# Designing a minibinder against 8-oxo-dGTP diphosphatase

Target, 8-oxo-dGTP diphosphatase: MKLTTLCYIEKDGKMLFLHRNKKKNDVHKGKYIGLGGKLEPGESPDECVIREVKEESGLEIKHPVLRGVMTFPLFDGVEDWYTFLYSAHEFAGEISESDEGELHWVEKSDVERLDLWEGDRLFLDWMKRYEFFSAKFIYKDGQLQEYTVNI

Starting binder: VVKVKISPRSGDPKSSSPKAKKLFKDQEKKKEAKARKAKTRKEVIAVAIEVPREALEAVPGGKYTTHFIIR

In silico complex, binder last:
Amino acid sequence: MKLTTLCYIEKDGKMLFLHRNKKKNDVHKGKYIGLGGKLEPGESPDECVIREVKEESGLEIKHPVLRGVMTFPLFDGVEDWYTFLYSAHEFAGEISESDEGELHWVEKSDVERLDLWEGDRLFLDWMKRYEFFSAKFIYKDGQLQEYTVNI
Amino acid sequence: VVKVKISPRSGDPKSSSPKAKKLFKDQEKKKEAKARKAKTRKEVIAVAIEVPREALEAVPGGKYTTHFIIR
Repeated sequence: MKLTTLCYIEKDGKMLFLHRNKKKNDVHKGKYIGLGGKLEPGESPDECVIREVKEESGLEIKHPVLRGVMTFPLFDGVEDWYTFLYSAHEFAGEISESDEGELHWVEKSDVERLDLWEGDRLFLDWMKRYEFFSAKFIYKDGQLQEYTVNI
Repeated sequence: VVKVKISPRSGDPKSSSPKAKKLFKDQEKKKEAKARKAKTRKEVIAVAIEVPREALEAVPGGKYTTHFIIR
């Protein structure tokens, strides 16, 4: 079982994405995703999301808000992934380079044109409408097969 | 095969009335019909994303489950 965090940072009508284009063996290769990563032993999701955002971007997010819990059965073909989804509107610091890819501040009106996972298009829309949700996404060969959302 | 189910969550007063249940059933039928008319996978995903404004406006703050099969 893989436990992860995922955070979308917003400022001035833009959202921060990581274009996963630098690592050879990356399940997300070529995709735009939020910042986050795996929980360490004993780490809370709140601690993890702050640490991972700092590691991946140099930014220190303030008051991240838990927006949902998402399940991705066998997402990498090996294990079930569980993700704590966050949003953040406040941060300190300046962007620094990431080993996993390039960081982009993307106009919100341009987000739909990004190369996103199909399920990410869904939960990014839900984040505009709901404070919190629980969801499950089933993928096969990189394509979304079905989803369930509880609001 | 496309299948859509939209169910009010049990124990939610706003979504449990007969009127609310009918509205969720109507939304379910509309979304499924639209998804089945789609010609491409991209179009099916676009239908999945679409804002169900009528259902959301009819039961403000209502709790519900959507299950969407795209296969």

Nothing here is measured experimentally; structures and binding effects alike are computational predictions.

## 1. Ile69Asn/Arg71Leu

In the starting binder, our first working design, strand residue Ile69 rests against target Glu146. The binder's terminal Arg71 forms a salt bridge with that glutamate and a backbone hydrogen bond with target Gln145.

The predicted effect on binding is strongly unfavorable. The candidate has no reliable bound position. Lost packing or lost charge pairing could be responsible, but the substitutions cannot be separated.

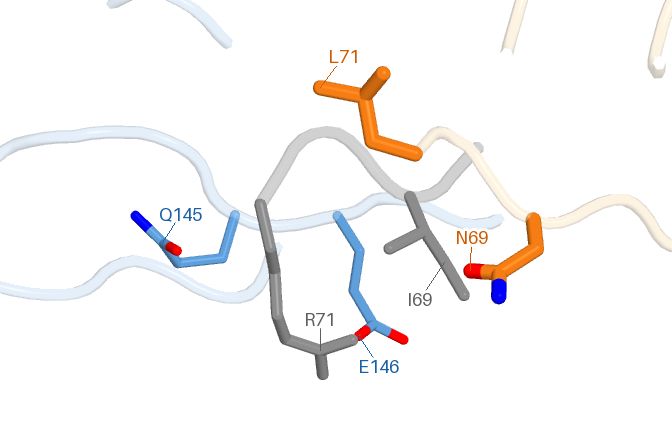
Ile69Asn/Arg71Leu overlaid on the working design's pose, with old side chains gray, new ones orange, and target Gln145 and Glu146 blue. Throughout, dashed lines are the polar contacts of just the one model drawn; a bond that most other predictions lack is treated as absent in the text.

## 2. Leu56Val/Tyr64Phe

Binder helix residue Leu56 only grazes target Tyr130. On the binder's strand, Tyr64 hydrogen-bonds to Tyr130 and meets target Ile151 through packing and backbone pairing.

Predicted affinity is severely compromised, and no convincing complex emerges. Phenylalanine lacks tyrosine's hydroxyl, which may matter, although valine's weaker preference for helices could also contribute.

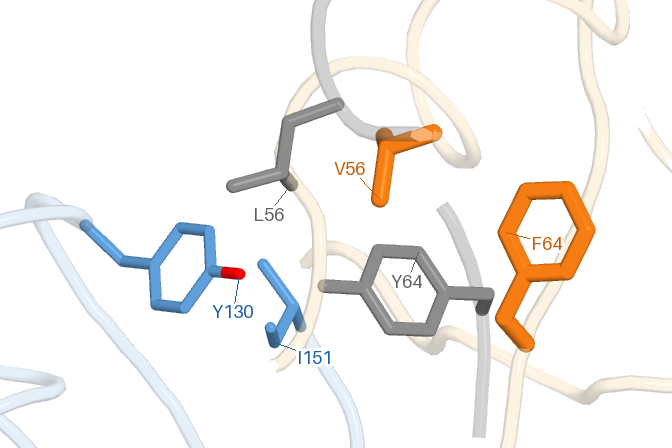
Leu56Val/Tyr64Phe beside target Tyr130 and Ile151.

## 3. Leu56Tyr/His67Phe

Binder Leu56 lies just within reach of target Tyr130, while binder His67, on the strand, hydrogen-bonds to target Glu146.

This candidate gives a large predicted affinity loss, and its placement is uncertain. Phenylalanine cannot reproduce histidine's hydrogen bond, and tyrosine adds bulk; either might be costly.

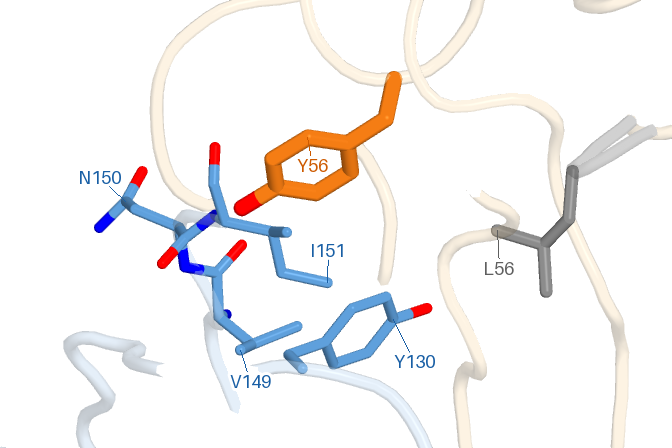
Leu56Tyr overlaid on the working design's pose, near target Tyr130, Val149 and Ile151.

## 4. Lys63Asn/Phe68Trp

Binder loop residue Lys63 touches target Ile151. Binder Phe68 lies against target Tyr147 and pairs with its backbone.

The computed call on binding is strongly unfavorable. Without a dependable pose the cause stays open, though tryptophan may be too large for this strand position.

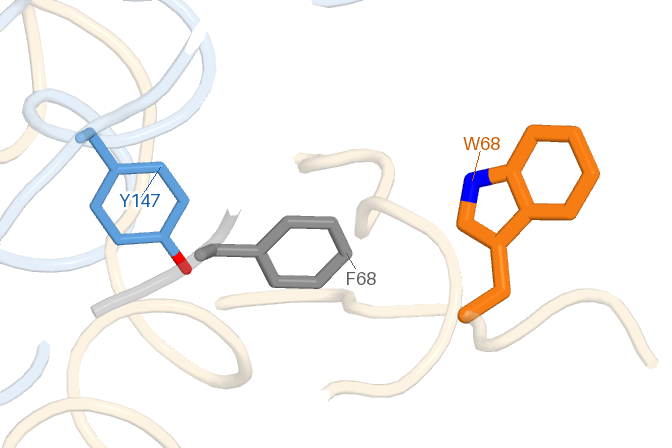
Phe68Trp overlaid on the working design's pose, beside target Tyr147.

## 5. Thr66Ile

On the binder's strand, Thr66 contacts target Tyr147 and makes a backbone hydrogen bond with target Val149.

Modelled affinity is badly compromised, and the binder cannot be placed with confidence. Isoleucine keeps threonine's branched shape while replacing its hydroxyl with a larger, nonpolar group, but there are no contacts to explain the result.

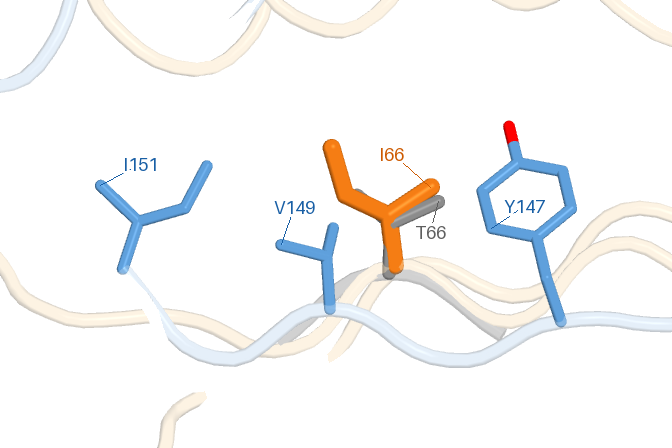
Thr66Ile with target Tyr147, Val149 and Ile151.

## 6. Tyr64His

Binder Tyr64, which links target Tyr130 and Ile151, now changes alone.

The result is a large predicted affinity loss, with no trustworthy binding geometry. Histidine is aromatic and can hydrogen-bond, so the position may depend on tyrosine's particular reach and shape.

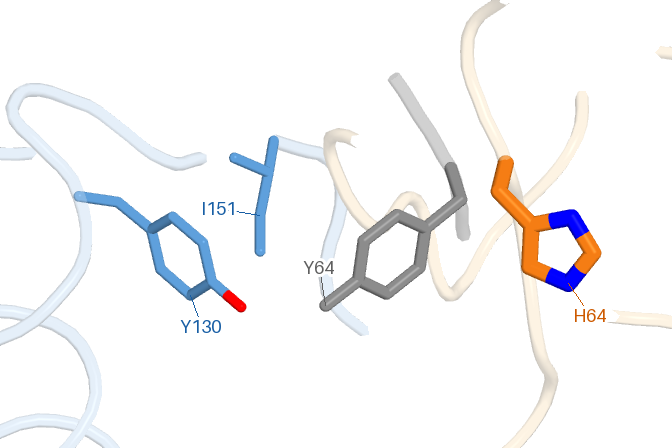
Tyr64His beside target Tyr130 and Ile151.

## 7. Leu56Tyr/Ile70Ala

Binder Leu56 brushes target Tyr130. Just beyond the binder's strand, Ile70 nestles against target Leu144 and Gln145 and pairs with the latter's backbone.

The prediction for binding is strongly unfavorable, and no clear pose results. Alanine would remove most of that packing, but Leu56Tyr, shared with candidate 3, could equally be responsible.

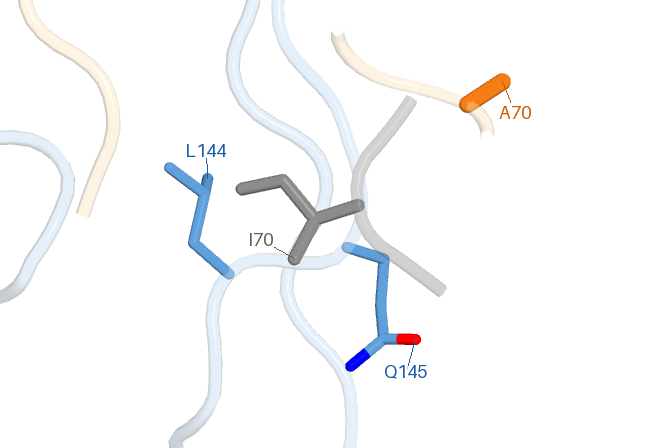
Ile70Ala overlaid on the working design's pose, near target Leu144 and Gln145.

## 8. Pro52Ser/His67Thr

Pro52 sits in the binder's helix without lasting target contact. Binder His67 hydrogen-bonds to target Glu146.

Predicted affinity is improved, and this candidate becomes the working design. Ser52 touches and hydrogen-bonds to target Trp126, while Thr67 lies against target Glu146 and hydrogen-bonds to target Thr148. Binder Arg53 and Leu56 replace Val51 against target Arg129, although binder Lys63 loses its packing and Arg71 its backbone bond.

Removing proline may relax the helix, and threonine generally suits strands. Neither substitution can take the credit alone.

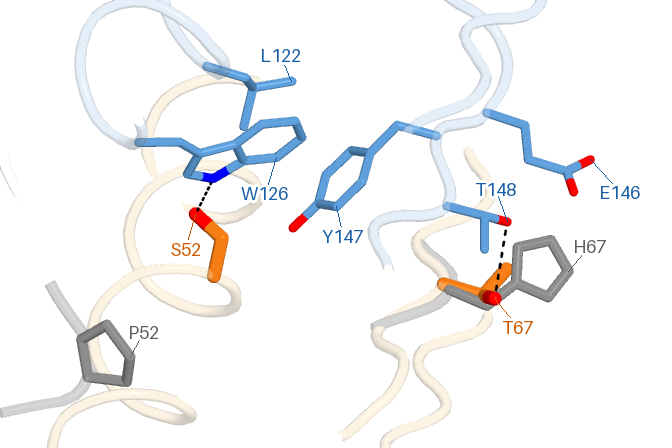
Pro52Ser/His67Thr with target Trp126, Glu146 and Thr148.

## 9. Ala48Trp

Ala48, in the binder's helix, hydrogen-bonds through its backbone to target Tyr147.

A large affinity loss is predicted. Tryptophan keeps that bond and adds packing with target Leu122, Leu144 and Tyr147, yet binder Tyr64 loses its bond to target Tyr130 and its packing with target Ile151. The bulky ring probably shifts the binder, gaining local contact at a cost elsewhere.

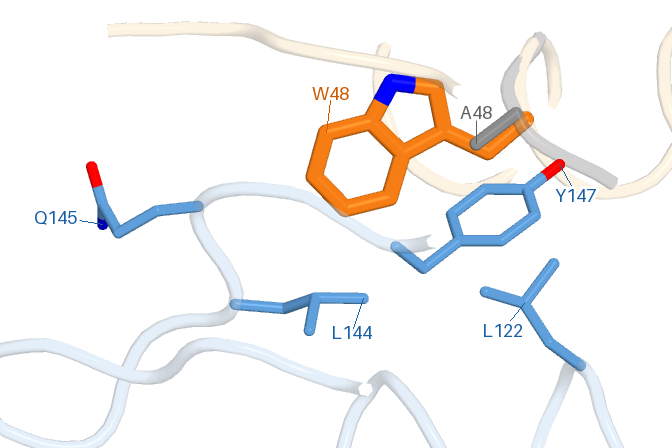
Ala48Trp among target Leu122, Leu144 and Tyr147.

## 10. Tyr64His/Arg71Asn

In the working design, Tyr64 still engages target Tyr130 and Ile151, whereas Arg71 now only skims target Gln145.

The computed effect on binding is strongly unfavorable, with no reliable pose. Tyr64His is the likelier cause, since it fares similarly on its own in candidate 6.

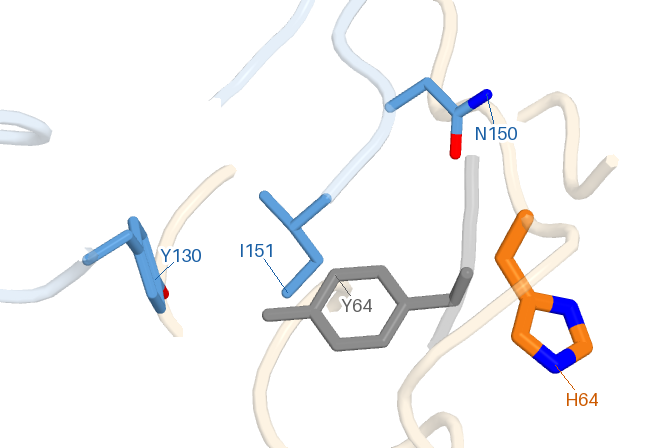
Tyr64His near target Tyr130, Asn150 and Ile151.

## 11. Ser52Leu/Ile70Val

Binder Ser52 touches and hydrogen-bonds to target Trp126. Binder Ile70 meets target Gln145 through packing and backbone pairing.

Expected affinity is compromised. Leu52 reaches target Trp126, Tyr130, Val149 and Ile151 but gives up the hydrogen bond, while Val70 keeps isoleucine's contacts. This suggests that a small polar residue suits position 52, though the shorter valine may share the blame.

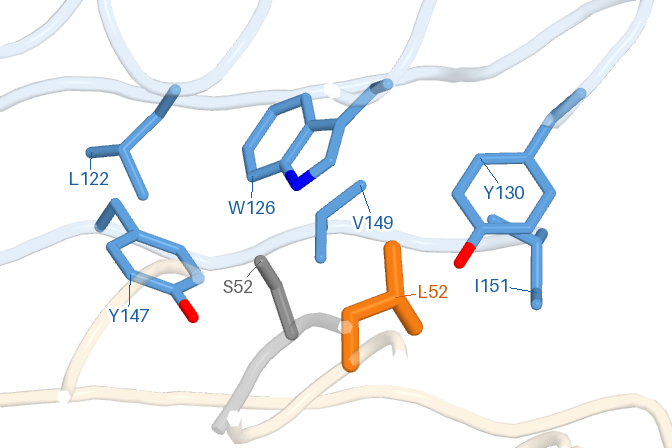
Ser52Leu among target Trp126, Tyr130, Val149 and Ile151.

## 12. Thr66Ile

Binder Thr66 still rests against target Tyr147 and pairs with the backbone of target Val149.

The substitution gives a predicted affinity gain and joins the working design. Ile66 keeps those contacts and adds packing with Val149, plausibly a better match for this nonpolar patch.

The same substitution fares very poorly in candidate 5, which differs only in lacking Pro52Ser/His67Thr. That pair may seat the binder so that isoleucine fits: a substitution's value depends on its background.

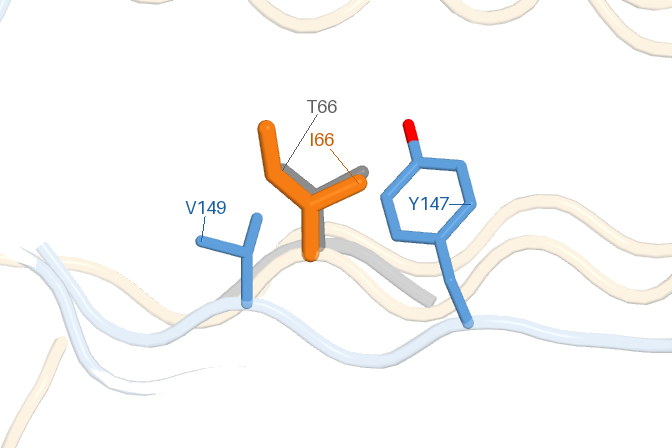
Thr66Ile beside target Tyr147 and Val149.

## 13. Arg53Tyr/Ile69His

Binder helix residue Arg53 forms a salt bridge with target Asp125 while lying against the like-charged target Arg129. Binder Ile69 contacts target Glu146.

The predicted call on binding is unfavorable. Tyr53 still touches Arg129 but loses the salt bridge, and His69 adds a hydrogen bond to Glu146. The bridge may be worth more than relief from repulsion, or histidine may suit the strand less well.

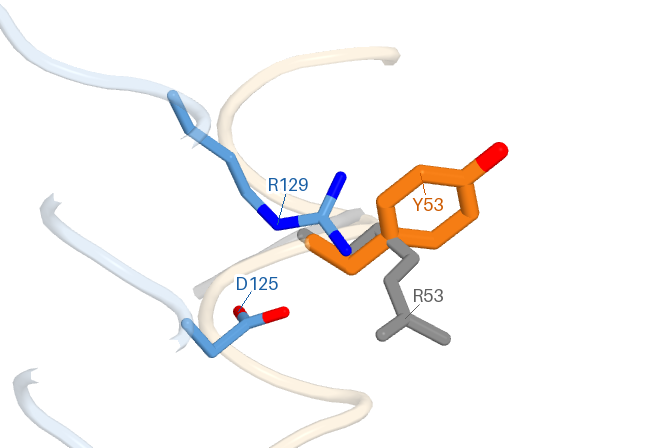
Arg53Tyr with target Asp125 and Arg129.

## 14. Glu54Ala/Arg71Asn

Glu54, in the binder's helix, has no persistent target partner, and binder Arg71 makes only glancing contact with target Gln145.

Computed affinity is improved, and both substitutions enter the working design. The contacts are essentially unchanged and do not explain the gain. Alanine's preference for helices is one possible contribution.

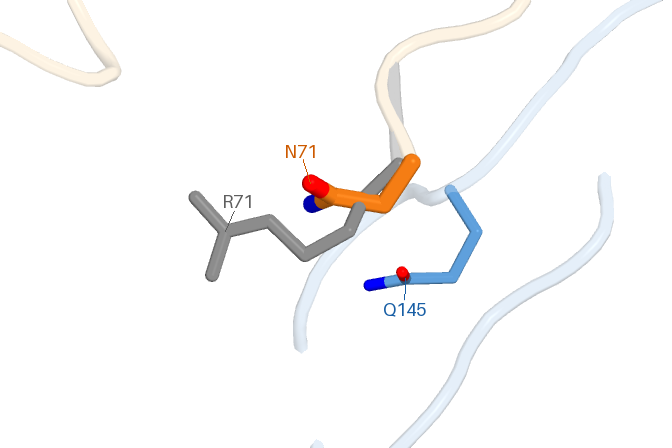
Arg71Asn near target Gln145.

## 15. Ile69Thr

Binder Ile69 leans on target Glu146 from the strand.

This candidate shows a predicted affinity loss. Thr69 keeps the packing and adds a hydrogen bond to Glu146. Among other shifts, binder Ile45 leaves target Arg121, and binder Tyr64 loses its bond to target Tyr130. As with histidine here, an added hydrogen bond is no guarantee; isoleucine may hold the strand in a better position.

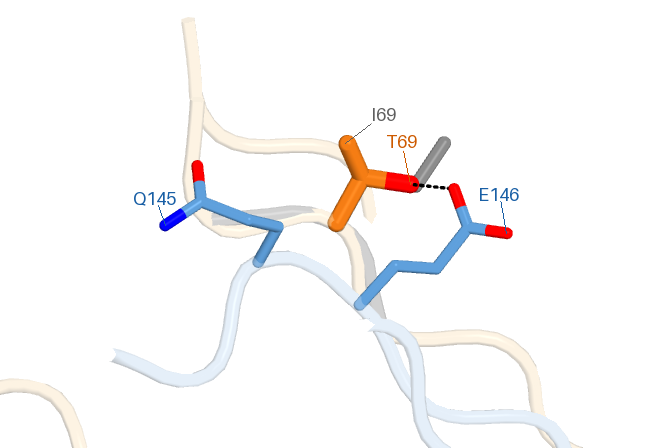
Ile69Thr beside target Gln145 and Glu146.

## 16. Tyr64Arg

Binder Tyr64 now lies against both target Tyr130 and Ile151, hydrogen-bonding to the former and pairing with the latter's backbone.

The modelled effect on binding is strongly unfavorable, and no credible pose remains. Arginine offers length and hydrogen-bond donors, but probably cannot replace a rigid ring tipped with a hydroxyl.

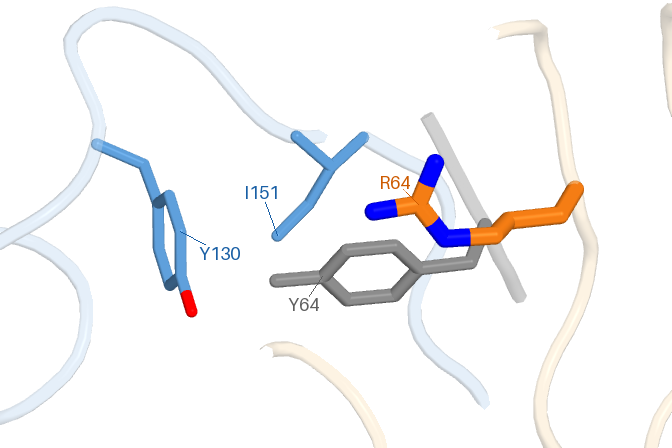
Tyr64Arg with target Tyr130 and Ile151.

## What the target asks of a binder

Candidate 14 is the best design overall, carrying Pro52Ser/Glu54Ala/Thr66Ile/His67Thr/Arg71Asn. It is predicted to bind far better than the start, with a confidently modelled interface.

Final sequence: VVKVKISPRSGDPKSSSPKAKKLFKDQEKKKEAKARKAKTRKEVIAVAIEVSRAALEAVPGGKYTITFIIN

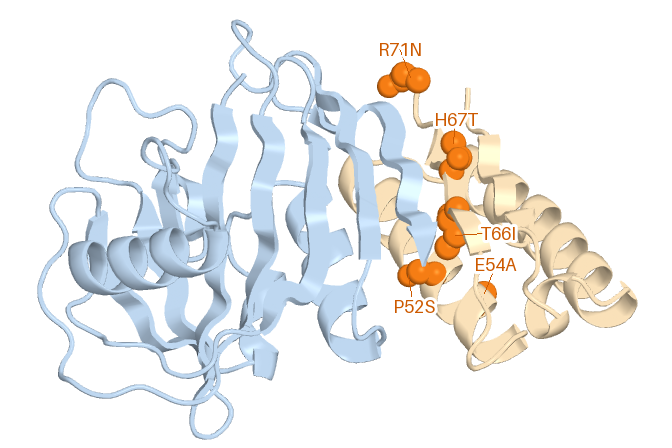
The final complex, with the target pale blue, the binder pale orange, and side chains that differ from the start as orange spheres.

The predictions favor a binder strand whose positions 64, 66, 68 and 70 pair with the backbones of target Ile151, Val149, Tyr147 and Gln145. They prefer tyrosine at 64 and isoleucine at 69, and isoleucine at 66 once Ser52 and Thr67 are present. Thr67 supplies a hydroxyl for target Thr148. Binder Phe68 and Ile70 provide nonpolar packing, though neither is tested alone.

On the binder's helix, the favored design has a small polar residue at 52 beside target Trp126, and arginines at 41 and 53 opposite target Glu118 and Asp125. Binder Ile45 and Ile49 cover the target helix around Arg121, although they, like Arg41, are never varied.

The predictions argue against great bulk at binder position 48, polar replacements at 69, and changes that pull binder Tyr64 away from target Tyr130, even when they add contacts elsewhere.